Student: The target is the antibiotic biosynthesis monooxygenase from Leptospira.

Target sequence: MIVIVSSYKVLEEKIEEFKRVSAEMAKESLETEEGVLRLDVLQGDGDAARFLFIEAYKSEAARKKHLETPQFVSWRRAVPEWFSQGSTSIQYLPIQTDLQK

Starting binder: MSEVQREYMRKFEERVRELLEDYKENGTPEDLALVRRAAVDIAFDLSDDYAEEHAGGDPVEGVSLFFDMINSMVRRINAL

Predicted structure:
Amino acid sequence: MIVIVSSYKVLEEKIEEFKRVSAEMAKESLETEEGVLRLDVLQGDGDAARFLFIEAYKSEAARKKHLETPQFVSWRRAVPEWFSQGSTSIQYLPIQTDLQK
Amino acid sequence: MSEVQREYMRKFEERVRELLEDYKENGTPEDLALVRRAAVDIAFDLSDDYAEEHAGGDPVEGVSLFFDMINSMVRRINAL
Repeated sequence: MIVIVSSYKVLEEKIEEFKRVSAEMAKESLETEEGVLRLDVLQGDGDAARFLFIEAYKSEAARKKHLETPQFVSWRRAVPEWFSQGSTSIQYLPIQTDLQK
Repeated sequence: MSEVQREYMRKFEERVRELLEDYKENGTPEDLALVRRAAVDIAFDLSDDYAEEHAGGDPVEGVSLFFDMINSMVRRINAL
């Protein structure tokens, strides 16, 4: 299992579009990709333009497959023009084994 | 920024500069959104080329390199 935490900040006028497009990608991946265990799209409570994605994959192969899916490719083509700052993605190793409650 | 990344940024800036010169001579204020769209398209084309050329066929590296480059280019577009 691998975990990715990604952070984005978007232009104020693109907040609703970013939420919709990201939620659609997450829903499609969770419904159709067995190797995607978690794909949470989180919005900052004190900063509506800030977002955090918490992603969990069964394996590195499952993550690679996810990055090649039509819904991810569509997402990565739509959202970068809406960013107000640089994005980050950092891989984490889970030290606790019960991420799939 | 690496030397290769600076080369892609120079290509981007040159293509955007040509786009802006055409807008100044032939455009109207209503064309500004079209100019921005064109600049974003240039950014995607160059960022895709950069990632494909340097990721060695690894999708994880490819996505990482793509975002590194597109974020830099979009930041320049937003500063115009």

All the structures and outcomes here come from computation, with nothing measured experimentally. How does the first round go, with binder mutations E53->K, R76->L and I77->V?

Tutor: It ranks about level with the starting design, which remains the parent, meaning the best design so far. Binder position 53 is on helix 2, and 76 and 77 are on helix 3. None keeps steady contact with the target before or after, which may explain the indifference.

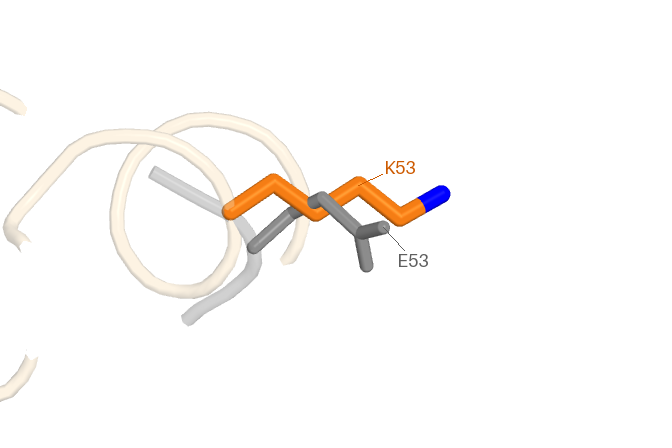
Binder mutation E53->K, old side chain gray and new orange, with no target residue (blue in the close-ups) near enough to draw. In every panel, a dashed line is a polar contact in that particular model; some don't hold up in repeat predictions, and the text doesn't count them.

Student: What does D48->W do in round 2?

Tutor: It ranks far lower. On helix 2, the binder's D48 forms salt bridges with target R76 and R77, whereas the tryptophan variant cannot be placed reliably on the target. A bulky, neutral ring presumably cannot stand in for a carboxylate beside these positive charges.

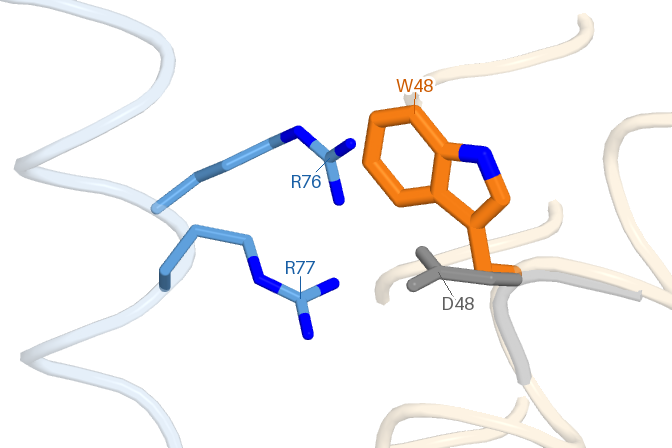
D48->W by target R76 and R77, with the variant laid onto the parent's pose.

Student: And V63->I in round 3?

Tutor: That also ranks much lower. Both side chains reach from helix 3 to target L67 and F72, and binder F66 now meets target R76. The contacts don't explain the drop, though the space may be too snug for an extra methyl group.

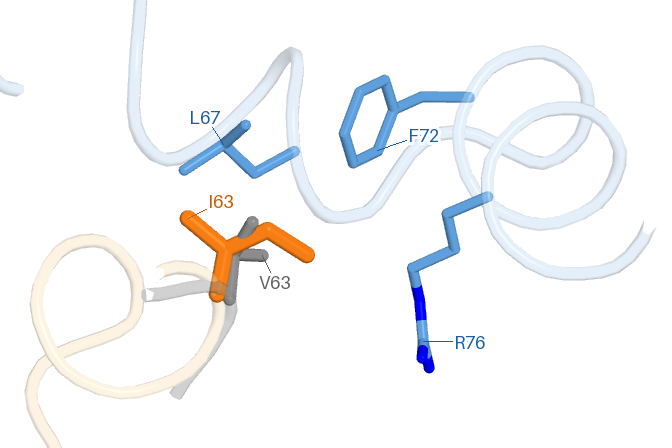
V63->I with target L67, F72 and R76.

Student: Round 4 combines L32->M, A33->P and F44->L. What happens?

Tutor: The design ranks far higher and becomes the parent. All three lie on helix 2, where positions 32 and 33 have no lasting target contact in either form. Binder F44 rests against target R77 and P80, and the smaller leucine keeps only R77. Meanwhile binder D45 gains a salt bridge to target R77, and binder F66 settles against target R76. Removing the ring may let the helices seat better, but no single mutation can take the credit.

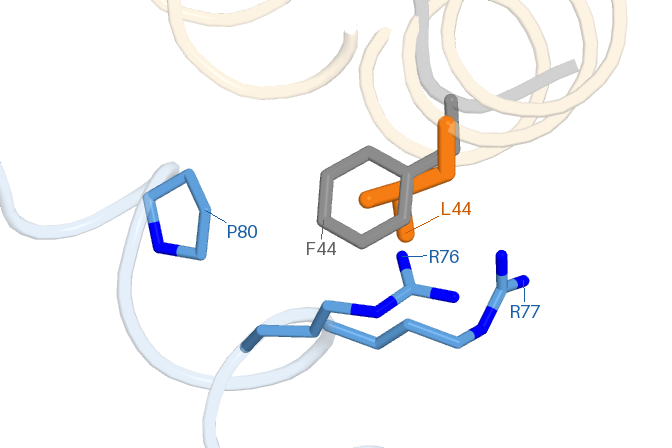
F44->L with target R76, R77 and P80.

Student: How does D48->F fare in round 5?

Tutor: It ranks far below the new parent. Aspartate's pairing with target R76 and R77 is given up, and no dependable binding arrangement emerges. Since tryptophan behaves the same way, this site seems to want an acid rather than an aromatic ring.

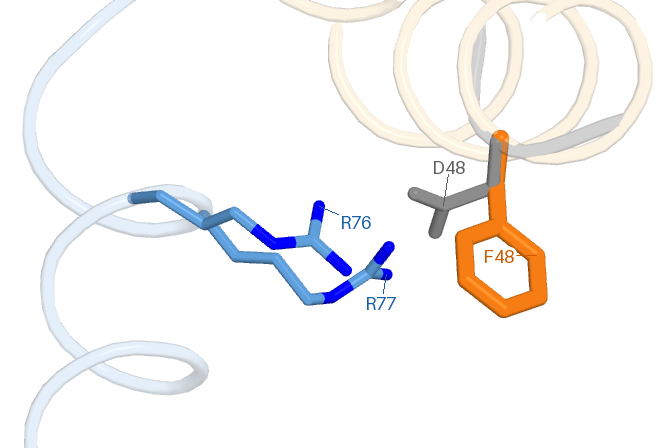
D48->F by target R76 and R77, with the variant superimposed on the parent's pose.

Student: What about F66->M in round 6?

Tutor: Its rank is much lower. Methionine on helix 3 still lies against target R76, as phenylalanine does. A flat, rigid ring may support the arginine better than a flexible chain, perhaps through a cation–pi interaction.

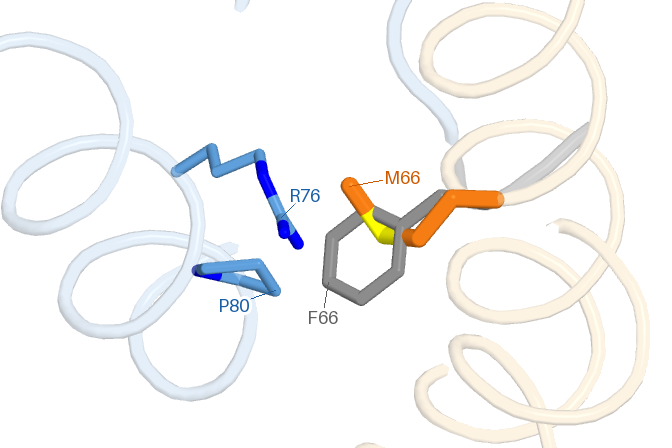
F66->M with target R76 and P80.

Student: Where does Y23->L land in round 7?

Tutor: Higher, so it joins the parent. Position 23 is on helix 1, and neither residue there steadily engages the target. The contacts offer no explanation, although an effect on the binder's own packing is possible.

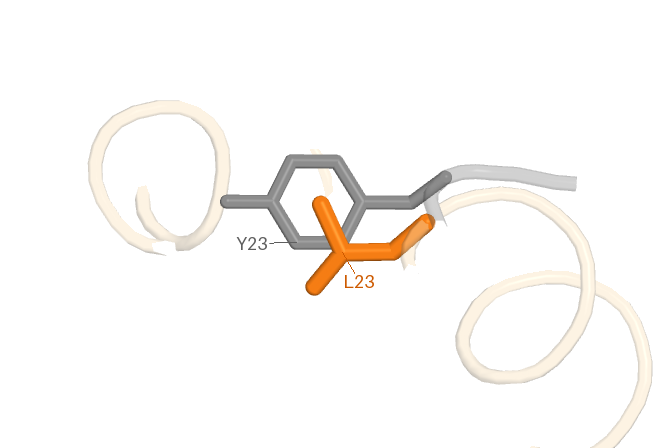
Y23->L, with no target residue close enough to show.

Student: And R37->H in round 8?

Tutor: This ranks lower. Binder R37, on helix 2, makes a salt bridge with target E81, while histidine finds no consistent partner. Being shorter and mostly uncharged, it probably serves that glutamate less well.

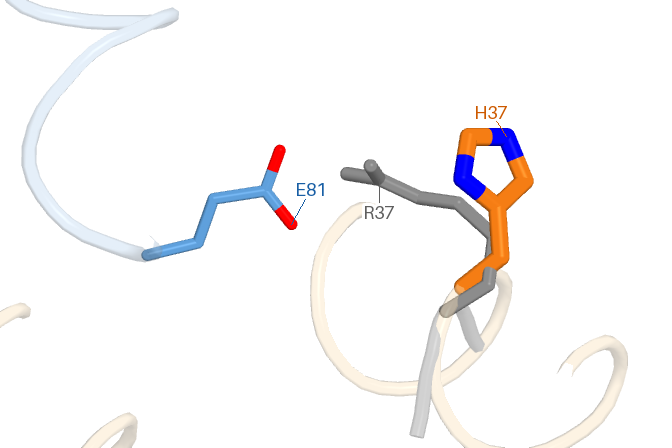
R37->H with target E81.

Student: What comes of F67->T in round 9?

Tutor: A far lower rank. From helix 3, binder F67 nestles against target R76 and F83, but threonine only grazes target S87. Further along, binder N71 loses its packing against target G86, and binder N78 loses its hydrogen bond to the target's F83 backbone. The large hydrophobic ring appears to anchor this stretch of helix.

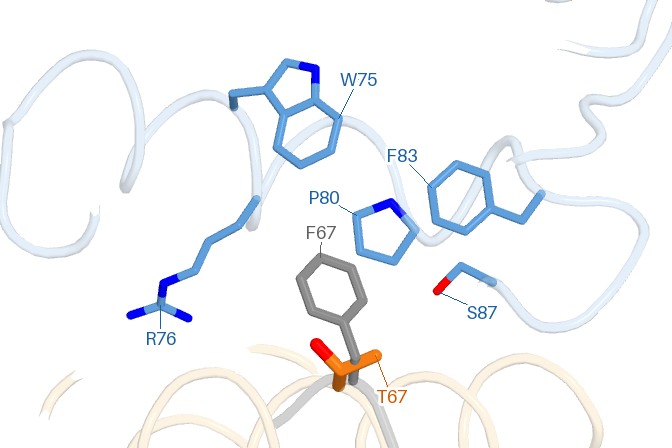
F67->T with target W75, R76, P80, F83 and S87.

Student: Round 10 brings F66->W, F67->I and N78->L. How does it compare?

Tutor: It ranks much lower. In the parent, both phenylalanines meet target R76, binder F67 also meets target F83, and binder N78 hydrogen-bonds to that residue's backbone. The variant has no trustworthy placement, so its contacts are unknown. Reshaping both aromatic positions while removing a polar side chain may be too much for helix 3, but the effects can't be separated.

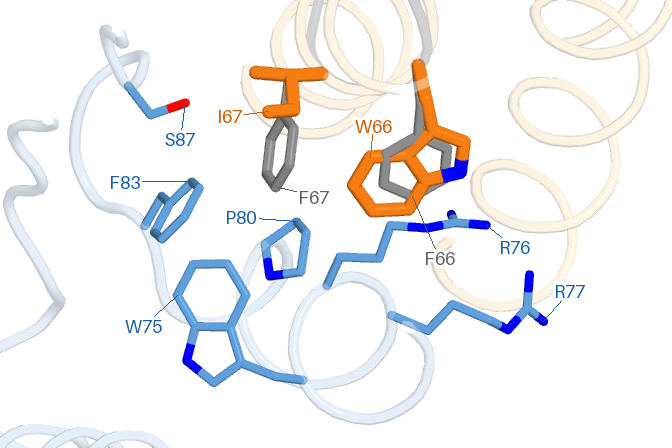
F67->I and F66->W near target W75, R76, P80 and F83, with the variant overlaid on the parent's pose.

Student: What about L44->K, D48->E and P59->E in round 11?

Tutor: Together they rank far lower. Binder K44 keeps leucine's packing against target R77, hydrogen-bonds to its backbone and forms a salt bridge with target E81. Binder E48 preserves the bridges to target R76 and R77. On helix 3, however, P59 lies against target K64 and E68, and its replacement puts a negative charge beside that glutamate. Binder R36 also loses its hydrogen bond to the target's E81 backbone, and binder V74 leaves target P80. Repulsion is a plausible contributor, though it isn't isolated here.

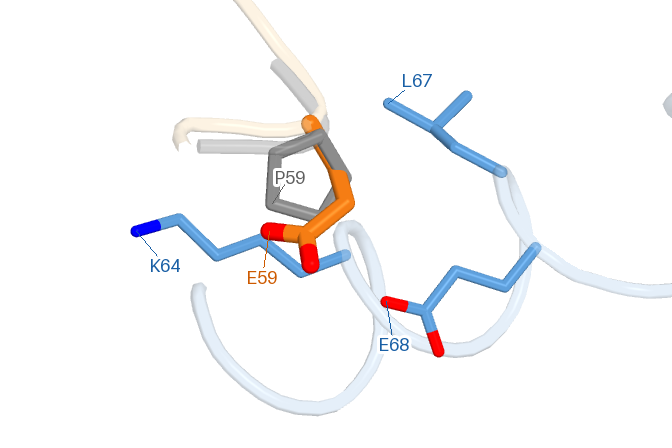
P59->E with target K64, L67 and E68.

Student: How does V60->Y do in round 12?

Tutor: It comes out much lower. Tyrosine on helix 3 retains valine's contacts with target R63, K64 and L67, and also reaches target E60, hydrogen-bonding to its backbone. Binder P59 picks up target L67 too. These gains don't account for the result, but the large ring may fit awkwardly where valine sits comfortably.

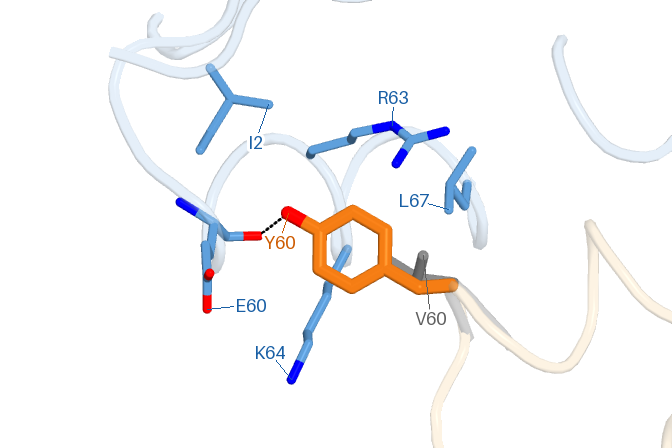
V60->Y with target E60, R63, K64 and L67.

Student: And L44->Y in round 13?

Tutor: It ranks lower than the parent. Leucine touches only target R77, while tyrosine spreads over R77, P80 and E81, with hydrogen bonds to R77 and E81. In exchange, binder R36 lets go of the target's E81 backbone and binder V74 loses target P80. The same losses accompany lysine here in round 11, suggesting that reaching toward target E81 from position 44 disturbs other contacts.

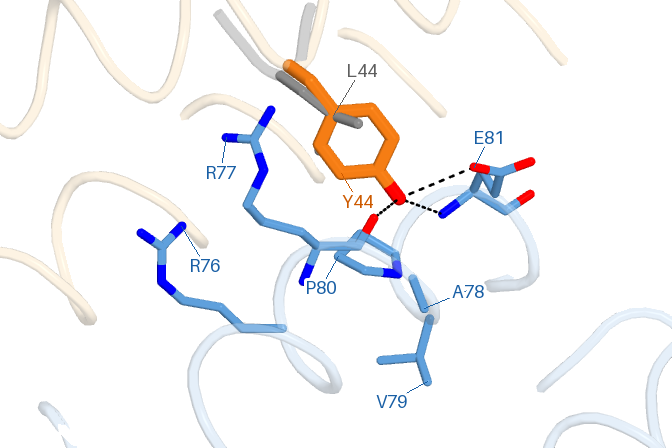
L44->Y with target R76, R77, P80 and E81.

Student: What does L34->K do in round 14?

Tutor: It ranks higher and is carried forward. Neither residue at this helix 2 position holds a target contact, yet the interface shifts. Binder R36 now leans on target L11 and E81 and hydrogen-bonds to the target's F83 backbone. Binder D45 and D48 lose their bridges to target R77, and binder V74 loses target P80. Any benefit seems indirect, perhaps through a different seating of helix 2.

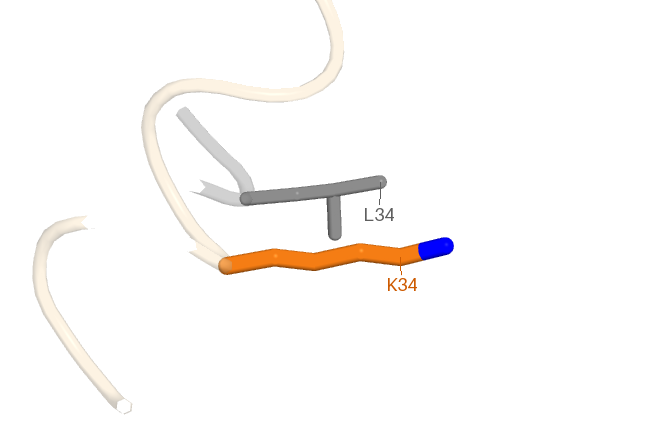
L34->K, with the old binder laid onto the new pose and no target residue near enough to draw.

Student: Round 15 has L44->Y, D58->L and V74->Y. What is the result?

Tutor: The combination ranks lower. Binder Y44 adds target V73 to leucine's partners, R76 and R77. On helix 3, Y74 keeps valine's contacts with target F83 and Q85, adds S84, and hydrogen-bonds to the target backbone at P80 and F83. But replacing D58 in the binder's loop removes a salt bridge to target K64. Binder D48 also loses target R76, and binder R36 loses target L11 and F83. The losses may outweigh the gains, with no one mutation clearly responsible.

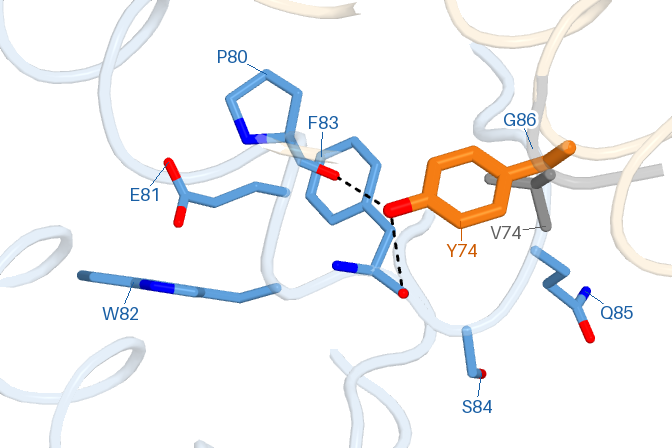
V74->Y with target P80, F83, S84 and Q85.

Student: And R37->H, I70->E and V74->A in round 16?

Tutor: That set ranks far lower. Binder H37 still touches and hydrogen-bonds to target E81, but lacks arginine's salt bridge and its bond to the target's R77 backbone. On helix 3, I70 covers target P80 and F83, whereas glutamate keeps only F83. Alanine at 74 keeps target Q85 but loses F83. Binder R36 also loses its bond to the target's E81 backbone, and binder V60 parts from target R63. Thinner packing and a charge against a hydrophobic patch probably add to the cost of histidine seen in round 8.

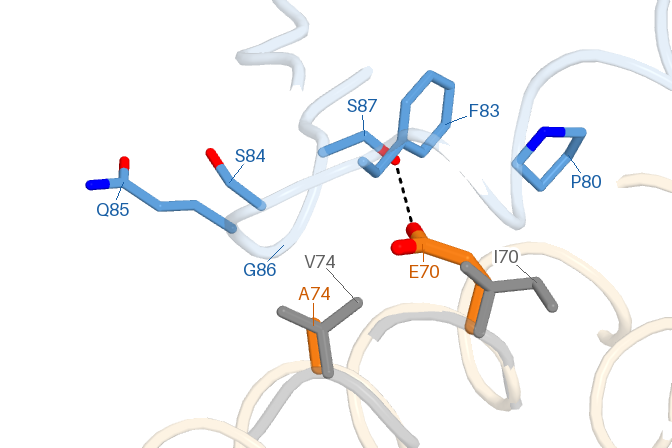
I70->E and V74->A with target P80, F83 and Q85.

Student: How about N71->D in round 17?

Tutor: The rank is essentially unchanged, and the parent stays. Like asparagine, aspartate on helix 3 sits against target G86 and hydrogen-bonds to the target's S87 backbone. The bond to that serine's side chain disappears, apparently at little cost.

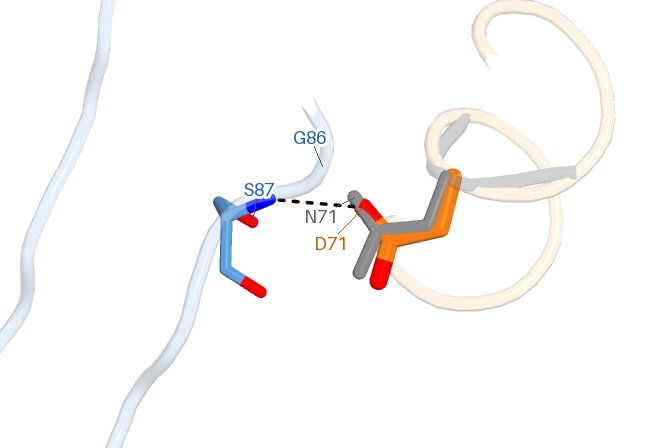
N71->D with target G86 and S87.

Student: What happens with M73->L in round 18?

Tutor: It ranks about the same and isn't kept. Methionine on helix 3 only brushes target P80, and leucine has no regular partner, so the position looks peripheral. Binder R36 loses its bond to the target's E81 backbone and binder V74 loses target F83, without evident penalty.

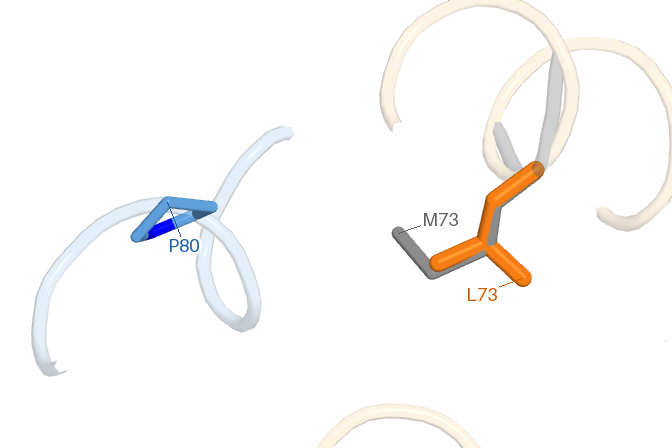
M73->L with target P80.

Student: And N71->Y in round 19?

Tutor: It roughly ties with the parent, which is retained. Tyrosine stays against target G86 but gives up the hydrogen bonds to target S87. Together with the aspartate result, this suggests those bonds matter little.

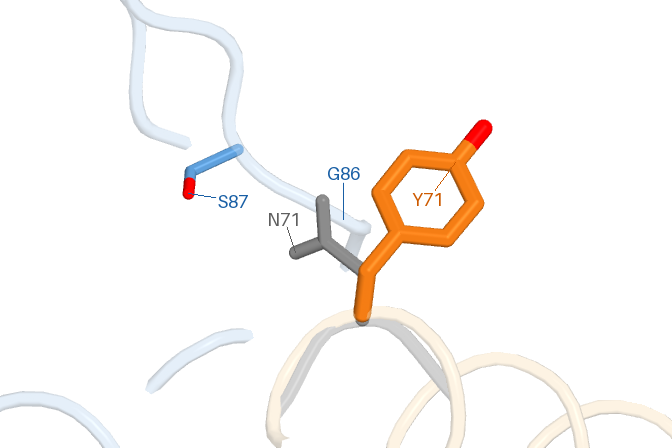
N71->Y with target G86 and S87.

Student: Which design is best overall?

Tutor: The one from round 14, carrying Y23->L, L32->M, A33->P, L34->K and F44->L. It ranks far higher than the start, and its interface is predicted with confidence.

Final binder: MSEVQREYMRKFEERVRELLEDLKENGTPEDMPKVRRAAVDIALDLSDDYAEEHAGGDPVEGVSLFFDMINSMVRRINAL

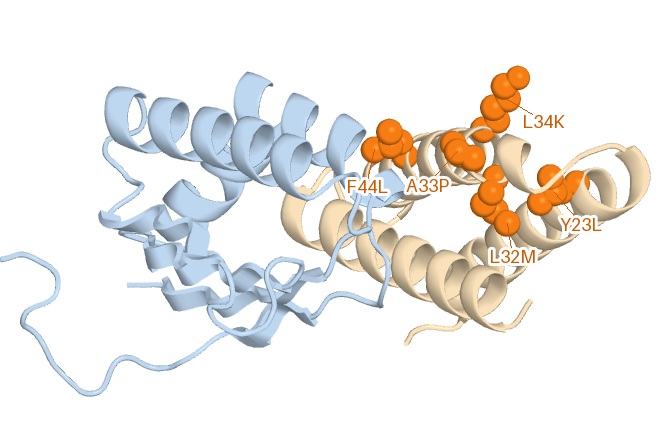
The final complex, with the target pale blue, the binder pale orange and side chains that differ from the start as orange spheres.

Student: So what does this target want from a binder?

Tutor: The predictions favor a closely fitted hydrophobic face on helix 3. Compact binder residues P59, V60 and V63 suit the surface around target L67. Binder F66 and F67 lay aromatic rings against target R76, and F67 joins the nonpolar I70 and V74 around target F83.

They also favor complementary charges, with binder R37 facing target E81, binder D48 facing target R76, and binder D58 facing target K64. The evidence for binder positions 58, 59, 70 and 74 comes only from combined mutations. Binder R36 and V40 also meet target E81 but are never varied. At binder position 44, leucine is preferred to tyrosine, while 71 and 73 tolerate the changes tried, and positions without direct contact, such as 23 and 34, can still improve predicted binding.

The predictions argue against enlarging binder V60 or V63, giving up the rings at 66 or 67, putting an aromatic residue at 48 or histidine at 37, and, less certainly, placing an acid beside target E68 or F83. They favor preserving this fit over adding contacts with bulkier side chains.